# Side-chain swaps in a minibinder against a Bacteroidales SUI1 domain protein

The surface covered by this 93-residue helical minibinder lay across the strands, adjoining loops and helices of a SUI1 domain-containing protein from Bacteroidales. Every verdict on binding below came from a prediction, as did every structure, and nothing was measured.

Target sequence: MADWKKRLGVLYSTNPDFDYERTDSSQSIETLPEERQELRISISRRHRAGKEVSLITGFVGSEGSLEELGKLLKQRCGVGGAVKQGEIIIQGDQRDKLLEILLSLGYKRTRKA

Starting binder: SEEEVEAAVEELKELLEELRAKAEEFFEMIENGDPLEDVEEKAEEIGKINDRMVDIYNALFKMLGMPNEEAENIVETATKIAYDVYMALEAYQ

Predicted starting complex, target first:
């Protein structure tokens, strides 16, 4: 809990280039080939009556590779999202579409959770 | 139109500032050990703002046929904050 203020302070900045507190300890991790990734697609809701988000978990690799995948998925789904802490967040219930896209990209071990 | 895009981006900026303020209150309530019901209510407020921002973004994407970079950055920031709030709420329960 104490860490949240430092992390949120960076995220709360009105300067989008303000990033000096960010340390990516996973930068040296080699990205697994697509066929070796065991991605899982699940659904989550931010609040009781709120809209759903699709979560993609299980990625093993660099933050840059994950961000590239997240950008591709957002673009193909036509919705917004984010990459955070090893996960990809896609707005809405996009699970079927995400599965189709990921399989077509060679992530053959992907399954809905 | 260009005017509609500019208005949508401006509304997203305003909503992000409101969302940031409420998230700050939420995490202070967590630190203070506030009752779960009050913490849940604050998280609900944050979620509703995030939902509104998603609606604006989706409408903008549909109108343009492509992402608006500024709107995308704003909504990504909001999505990250809402993610942190939701995870903290789960841990608080």

At the start, binder helix 1 met the target's Trp4 and Lys5. Helix 2 ran from the target loop bearing His47 and Lys51 to the loop at Gly78–Gly80, and helix 3 crossed the target strands carrying Ala82, Lys84 and Ile89. Each variant was made from, and compared with, the current lead, initially the starting binder.

## G47F and E72W

In helix 2, the backbone of binder Gly47 hydrogen-bonded to target His47, while Glu72 in helix 3 formed a salt bridge with target Lys74. Swapping both for aromatic residues was predicted to weaken binding greatly. The variant could not be placed reliably on the target. Crowding or the lost charge pair may be responsible, but the swaps were not tested separately.

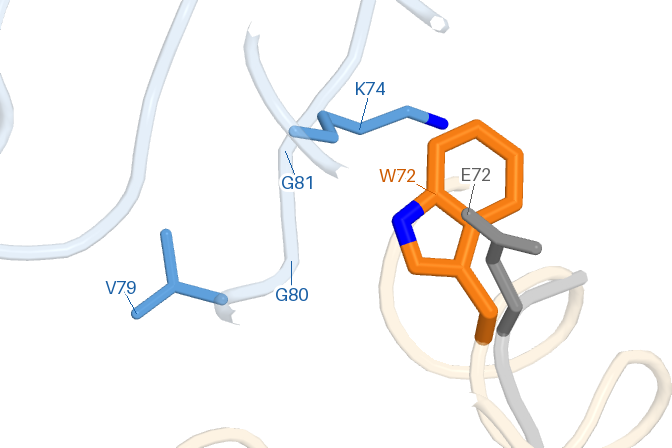
E72W overlaid on the earlier pose, with the old side chain gray, the new one orange, and target Lys74 and Val79–Gly81 blue. These views use one predicted model apiece and draw its polar contacts as dashes; the discussion ignores those that don't recur across predictions.

## I30F and Y57E

Binder Ile30 in helix 1 grazed target Met1, and Tyr57 in helix 2 rested against target Val79 and Gly80. This variant scored below the current lead. Its binding position was uncertain, though replacing an aromatic ring with a carboxylate plausibly removed useful packing against the loop.

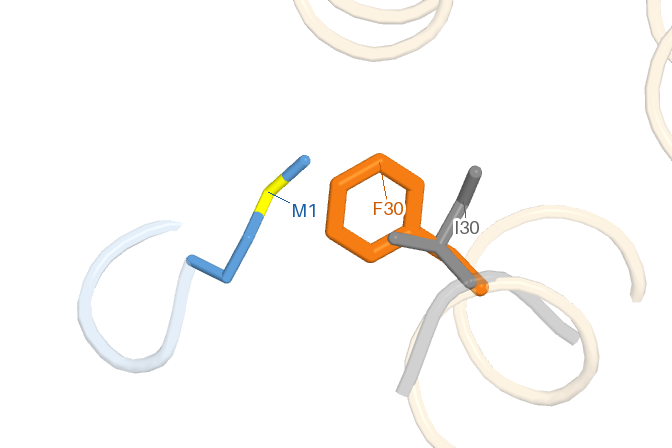
I30F superimposed on the earlier pose beside target Met1.

## E76Q

Glu76, in binder helix 3, paired with target Lys74 and lay against target Ala82. The glutamine variant underperformed badly in silico and yielded no dependable complex. Glutamine keeps roughly the shape of glutamate without its charge, which suggests that the charge mattered.

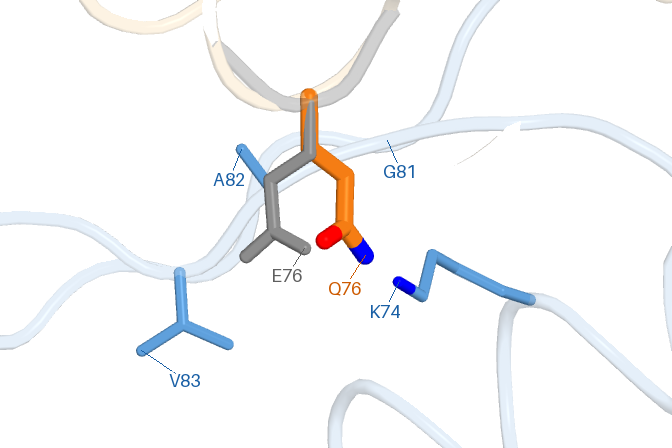
E76Q laid over the earlier pose, near target Lys74 and Ala82.

## E76M

The same binder glutamate, with its contacts to target Lys74 and Ala82, was changed to methionine. The swap was predicted to be strongly deleterious, and the binder's placement was unresolved. A flexible hydrophobic chain apparently replaced the carboxylate no more successfully than an amide had.

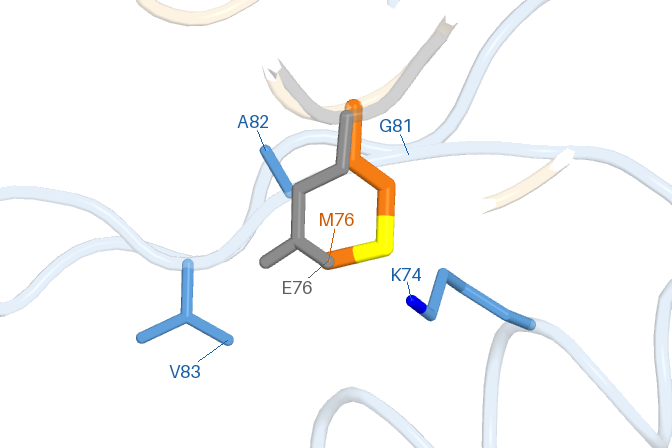
E76M overlaid on the earlier pose, with target Lys74 and Gly81–Val83.

## T79S

Binder Thr79 in helix 3 nestled against target Ala82 and Ile89. With serine there, the design scored far below the current lead. No trustworthy arrangement emerged. Serine retains the hydroxyl but lacks the methyl group, which probably helped fill the space against these nonpolar residues.

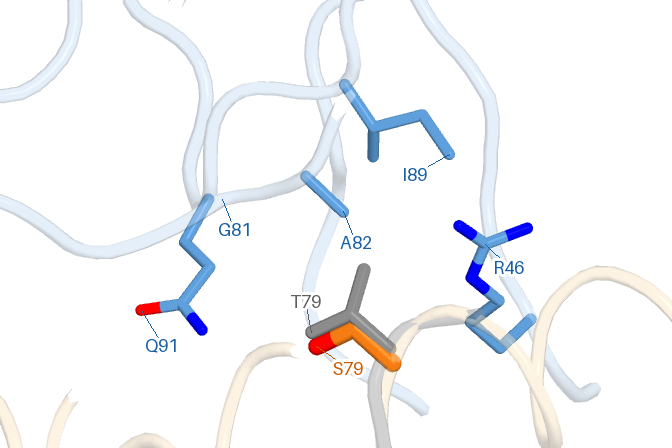
T79S superimposed on the earlier pose, among target Ala82, Ile89 and Gln91.

## F61W

Phe61, in binder helix 2, lay over target Gly78. Tryptophan was predicted to impair binding severely, and its contacts could not be assigned. Glycine leaves the backbone open to a flat ring, but the larger indole may not have fitted this spot.

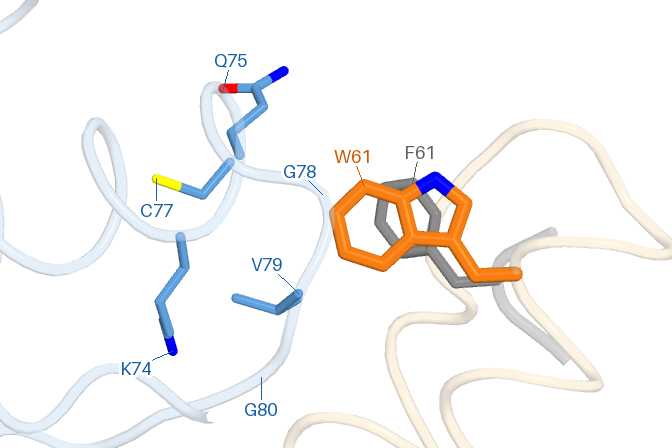
F61W laid over the earlier pose, by target Lys74, Gln75 and Gly78.

## F27T and F61S

Two binder phenylalanines became small polar residues: Phe27 in helix 1, which touched target Trp4, and Phe61, which covered target Gly78. The pair underperformed the current lead in silico. The model settled on no clear complex, and losing either aromatic contact could account for the decline.

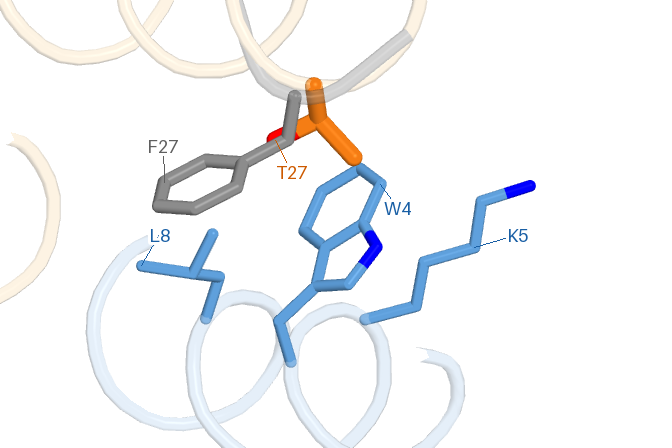
F27T overlaid on the earlier pose, with target Trp4, Lys5 and Leu8.

## R20Q and E44D

Binder Arg20 in helix 1 had no consistent target partner, whereas Glu44 in helix 2 leaned on target His47. Together the swaps were predicted to strengthen binding greatly, and the variant became the current lead.

The binder shifted on the target. Its Gln20 now met target Trp4, its Asp44 only brushed target His47 and Arg48, and its Glu31 lost a salt bridge to target Lys5. Removing a positive charge near a basic target helix, or shortening the acid, may have allowed better seating, but neither swap can be credited alone.

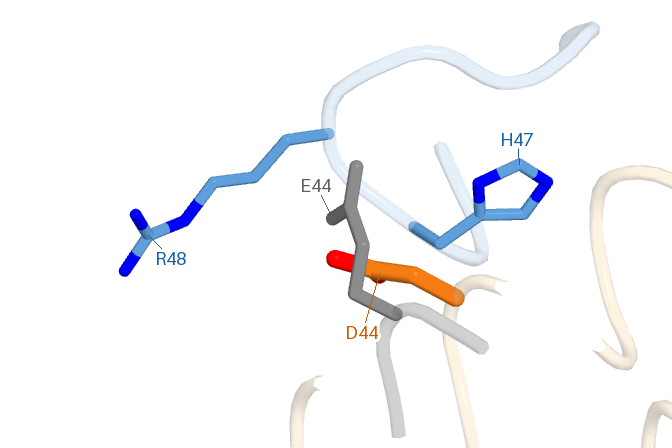
E44D beside target His47 and Arg48.

## N58E

Asn58, in binder helix 2, made only glancing contact with target Gly78 and Val79. The glutamate variant scored above the current lead and replaced it. Binder Glu58 pressed against target Val79 and binder Pro67 reached target Gln75, although binder Asp51 lost its hydrogen bond to target His47. The longer side chain likely offered more surface to the valine.

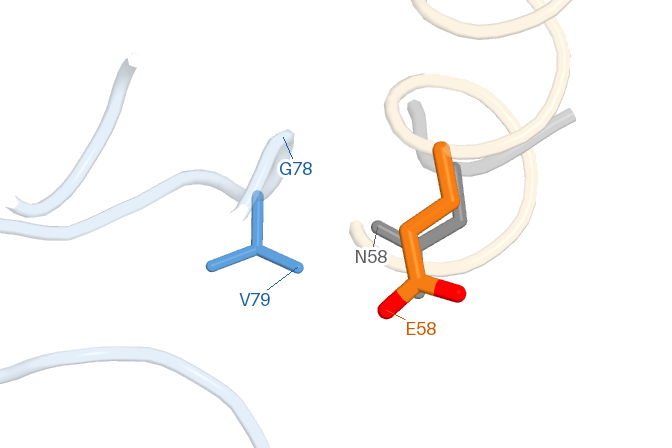
N58E next to target Gly78 and Val79.

## D51N

Binder Asp51 in helix 2 sat against target Gly50 and Lys51 and hydrogen-bonded to the latter's backbone. Asparagine was predicted to weaken binding sharply, leaving the bound geometry undetermined. As the two side chains are similar in size, this basic loop seems to prefer a carboxylate.

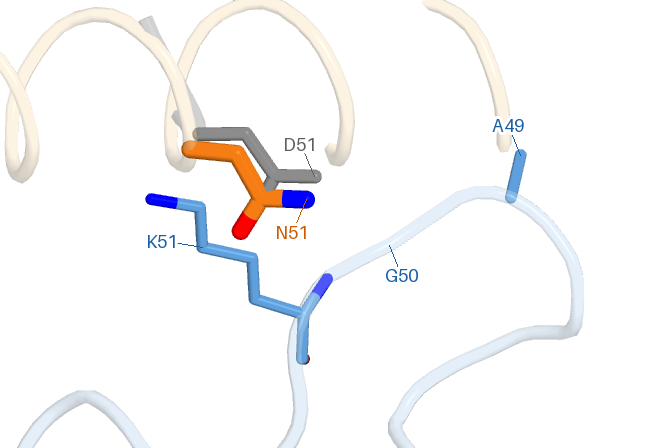
D51N superimposed on the earlier pose, at target Ala49, Gly50 and Lys51.

## E28Y and D51Y

Tyrosines replaced binder Glu28 in helix 1, which skimmed target Trp4, and binder Asp51, which engaged target Gly50 and Lys51. The result scored far below the current lead, with no credible placement. Given D51N, losing the aspartate may have been enough, though the effect of E28Y remained unknown.

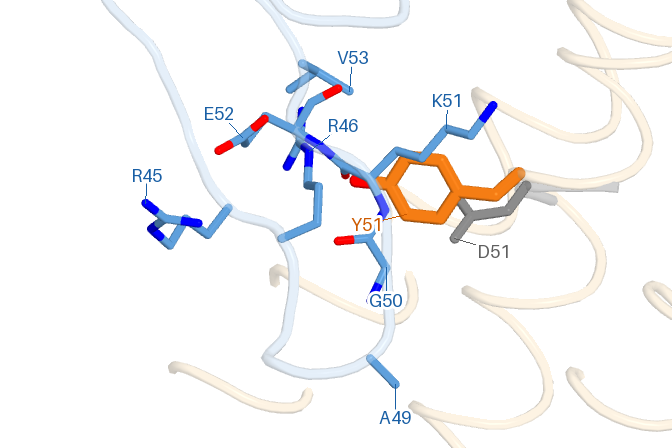
D51Y laid over the earlier pose, near target Arg46, Gly50 and Lys51.

## D44F

In the current lead, binder Asp44 formed a salt bridge with target Arg48 and contacted target Ala49. Phenylalanine was predicted to be highly deleterious. The ring kept the contact with Ala49 but could not pair with Arg48, implying that nonpolar contact was a poor substitute for charge here.

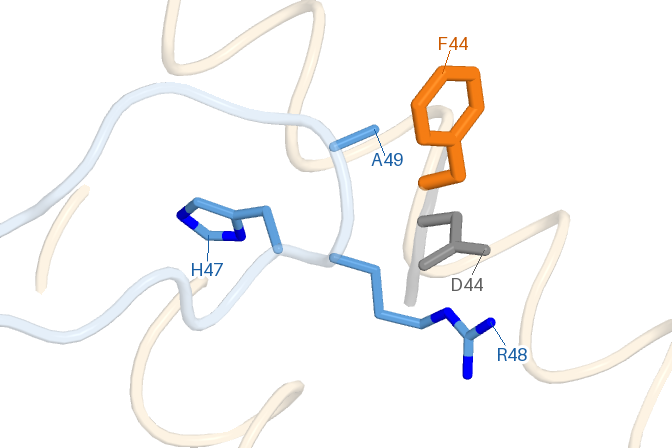
D44F with target His47, Arg48 and Ala49.

## E40M and F61N

In binder helix 2, Glu40 was salt-bridged to target Arg48, and Phe61 covered target Gly78. In silico, the double swap underperformed by a wide margin.

Binder Met40 lay along target Arg48, while binder Asn61 scarcely reached Gly78. The binder's Tyr57 and Glu58 both lost target Val79, and its Asp51 lost target Gly50. New polar links, from binder Glu37 and Asp44 to target Arg48 and from Asp51 to target His47, did not compensate. Loss of the ring is a plausible cause, in line with the other Phe61 variants, but was not isolated.

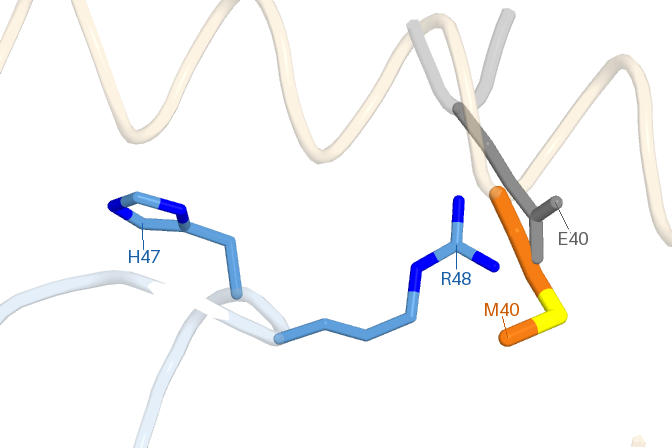
E40M beside target His47 and Arg48.

## E24I and E40L

Binder Glu24 in helix 1 rested on target Trp4, and binder Glu40 paired with target Arg48. Making both hydrophobic was predicted to be about neutral, so the current lead was retained.

Ile24 contacted target Trp4 and Leu8, and Leu40 met target His47. Binder Glu28 also settled against Trp4, binder Glu31 regained target Lys5, and binder Asp51 hydrogen-bonded to the backbone of target Gly50. These gains may have offset the lost salt bridge, or that bridge may have mattered little.

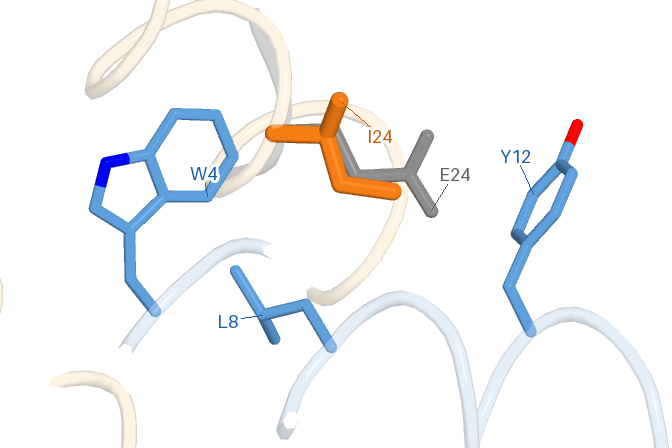
E24I with target Trp4, Leu8 and Tyr12, the old binder overlaid on the new pose.

## E24P and N50H

Binder Glu24 lay against target Trp4, while Asn50 in helix 2 was just within reach of target Gln91. These swaps were predicted to impair binding heavily, and no reliable complex was obtained. Proline lacks the backbone hydrogen needed within a helix and may have distorted helix 1, although the histidine could also have contributed.

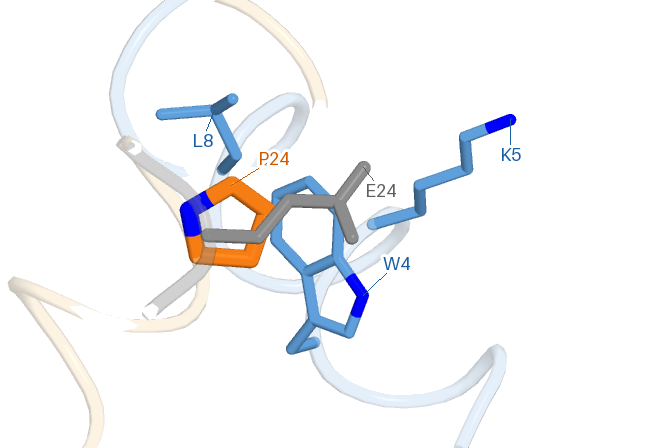
E24P superimposed on the earlier pose, near target Trp4, Lys5 and Leu8.

## V54Q and M87Q

Binder Val54 in helix 2 touched target Gln91, and Met87 in helix 3 had no lasting target contact. The double glutamine variant outperformed the current lead in silico and was carried forward. Gln54 stayed against Gln91, and Gln87 lightly brushed target Arg46. These small changes in contact do not explain the gain.

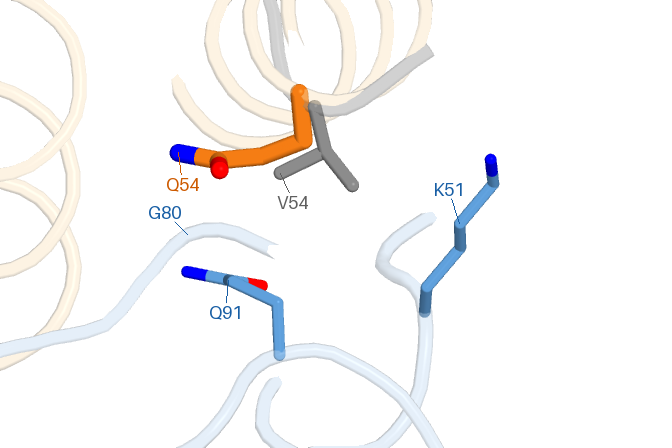
V54Q among target Lys51, Gly80 and Gln91.

## R20Q, E44D, V54Q, N58E and M87Q combined

The best design of the series carried these five swaps. It scored far above the starting binder, and its interface was modelled with confidence.

Final binder: SEEEVEAAVEELKELLEELQAKAEEFFEMIENGDPLEDVEEKADEIGKINDRMQDIYEALFKMLGMPNEEAENIVETATKIAYDVYQALEAYQ

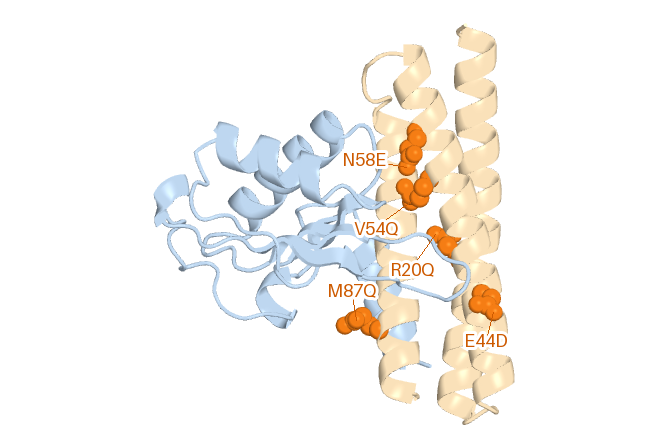
The final complex, with the target pale blue, the binder pale orange and side chains that differ from the start as orange spheres.

The predictions favored short acidic side chains at binder positions 44 and 51, facing the target's basic His47–Lys51 loop. Over the target's Gly78–Gly80 loop, they favored binder Phe61 and Glu58 and, on evidence from a paired swap, Tyr57. Against the target strands they preferred binder Thr79 and Glu76. The role of Glu76 was less clear in the final model, where it lacked the bridge to target Lys74 and lay near the like-charged target Glu67.

Binder Phe27 on target Trp4, binder Tyr83 on the strands, and salt bridges from binder Asp55, Glu72 and Asp84 to target lysines were present in both the first and final models, though none was tested alone. The predictions argued against neutralizing the binder's acids at 44, 51 or 76, trimming Thr79 or enlarging Phe61, and less certainly against small polar residues at 61, bulk at 47 or proline within helix 1.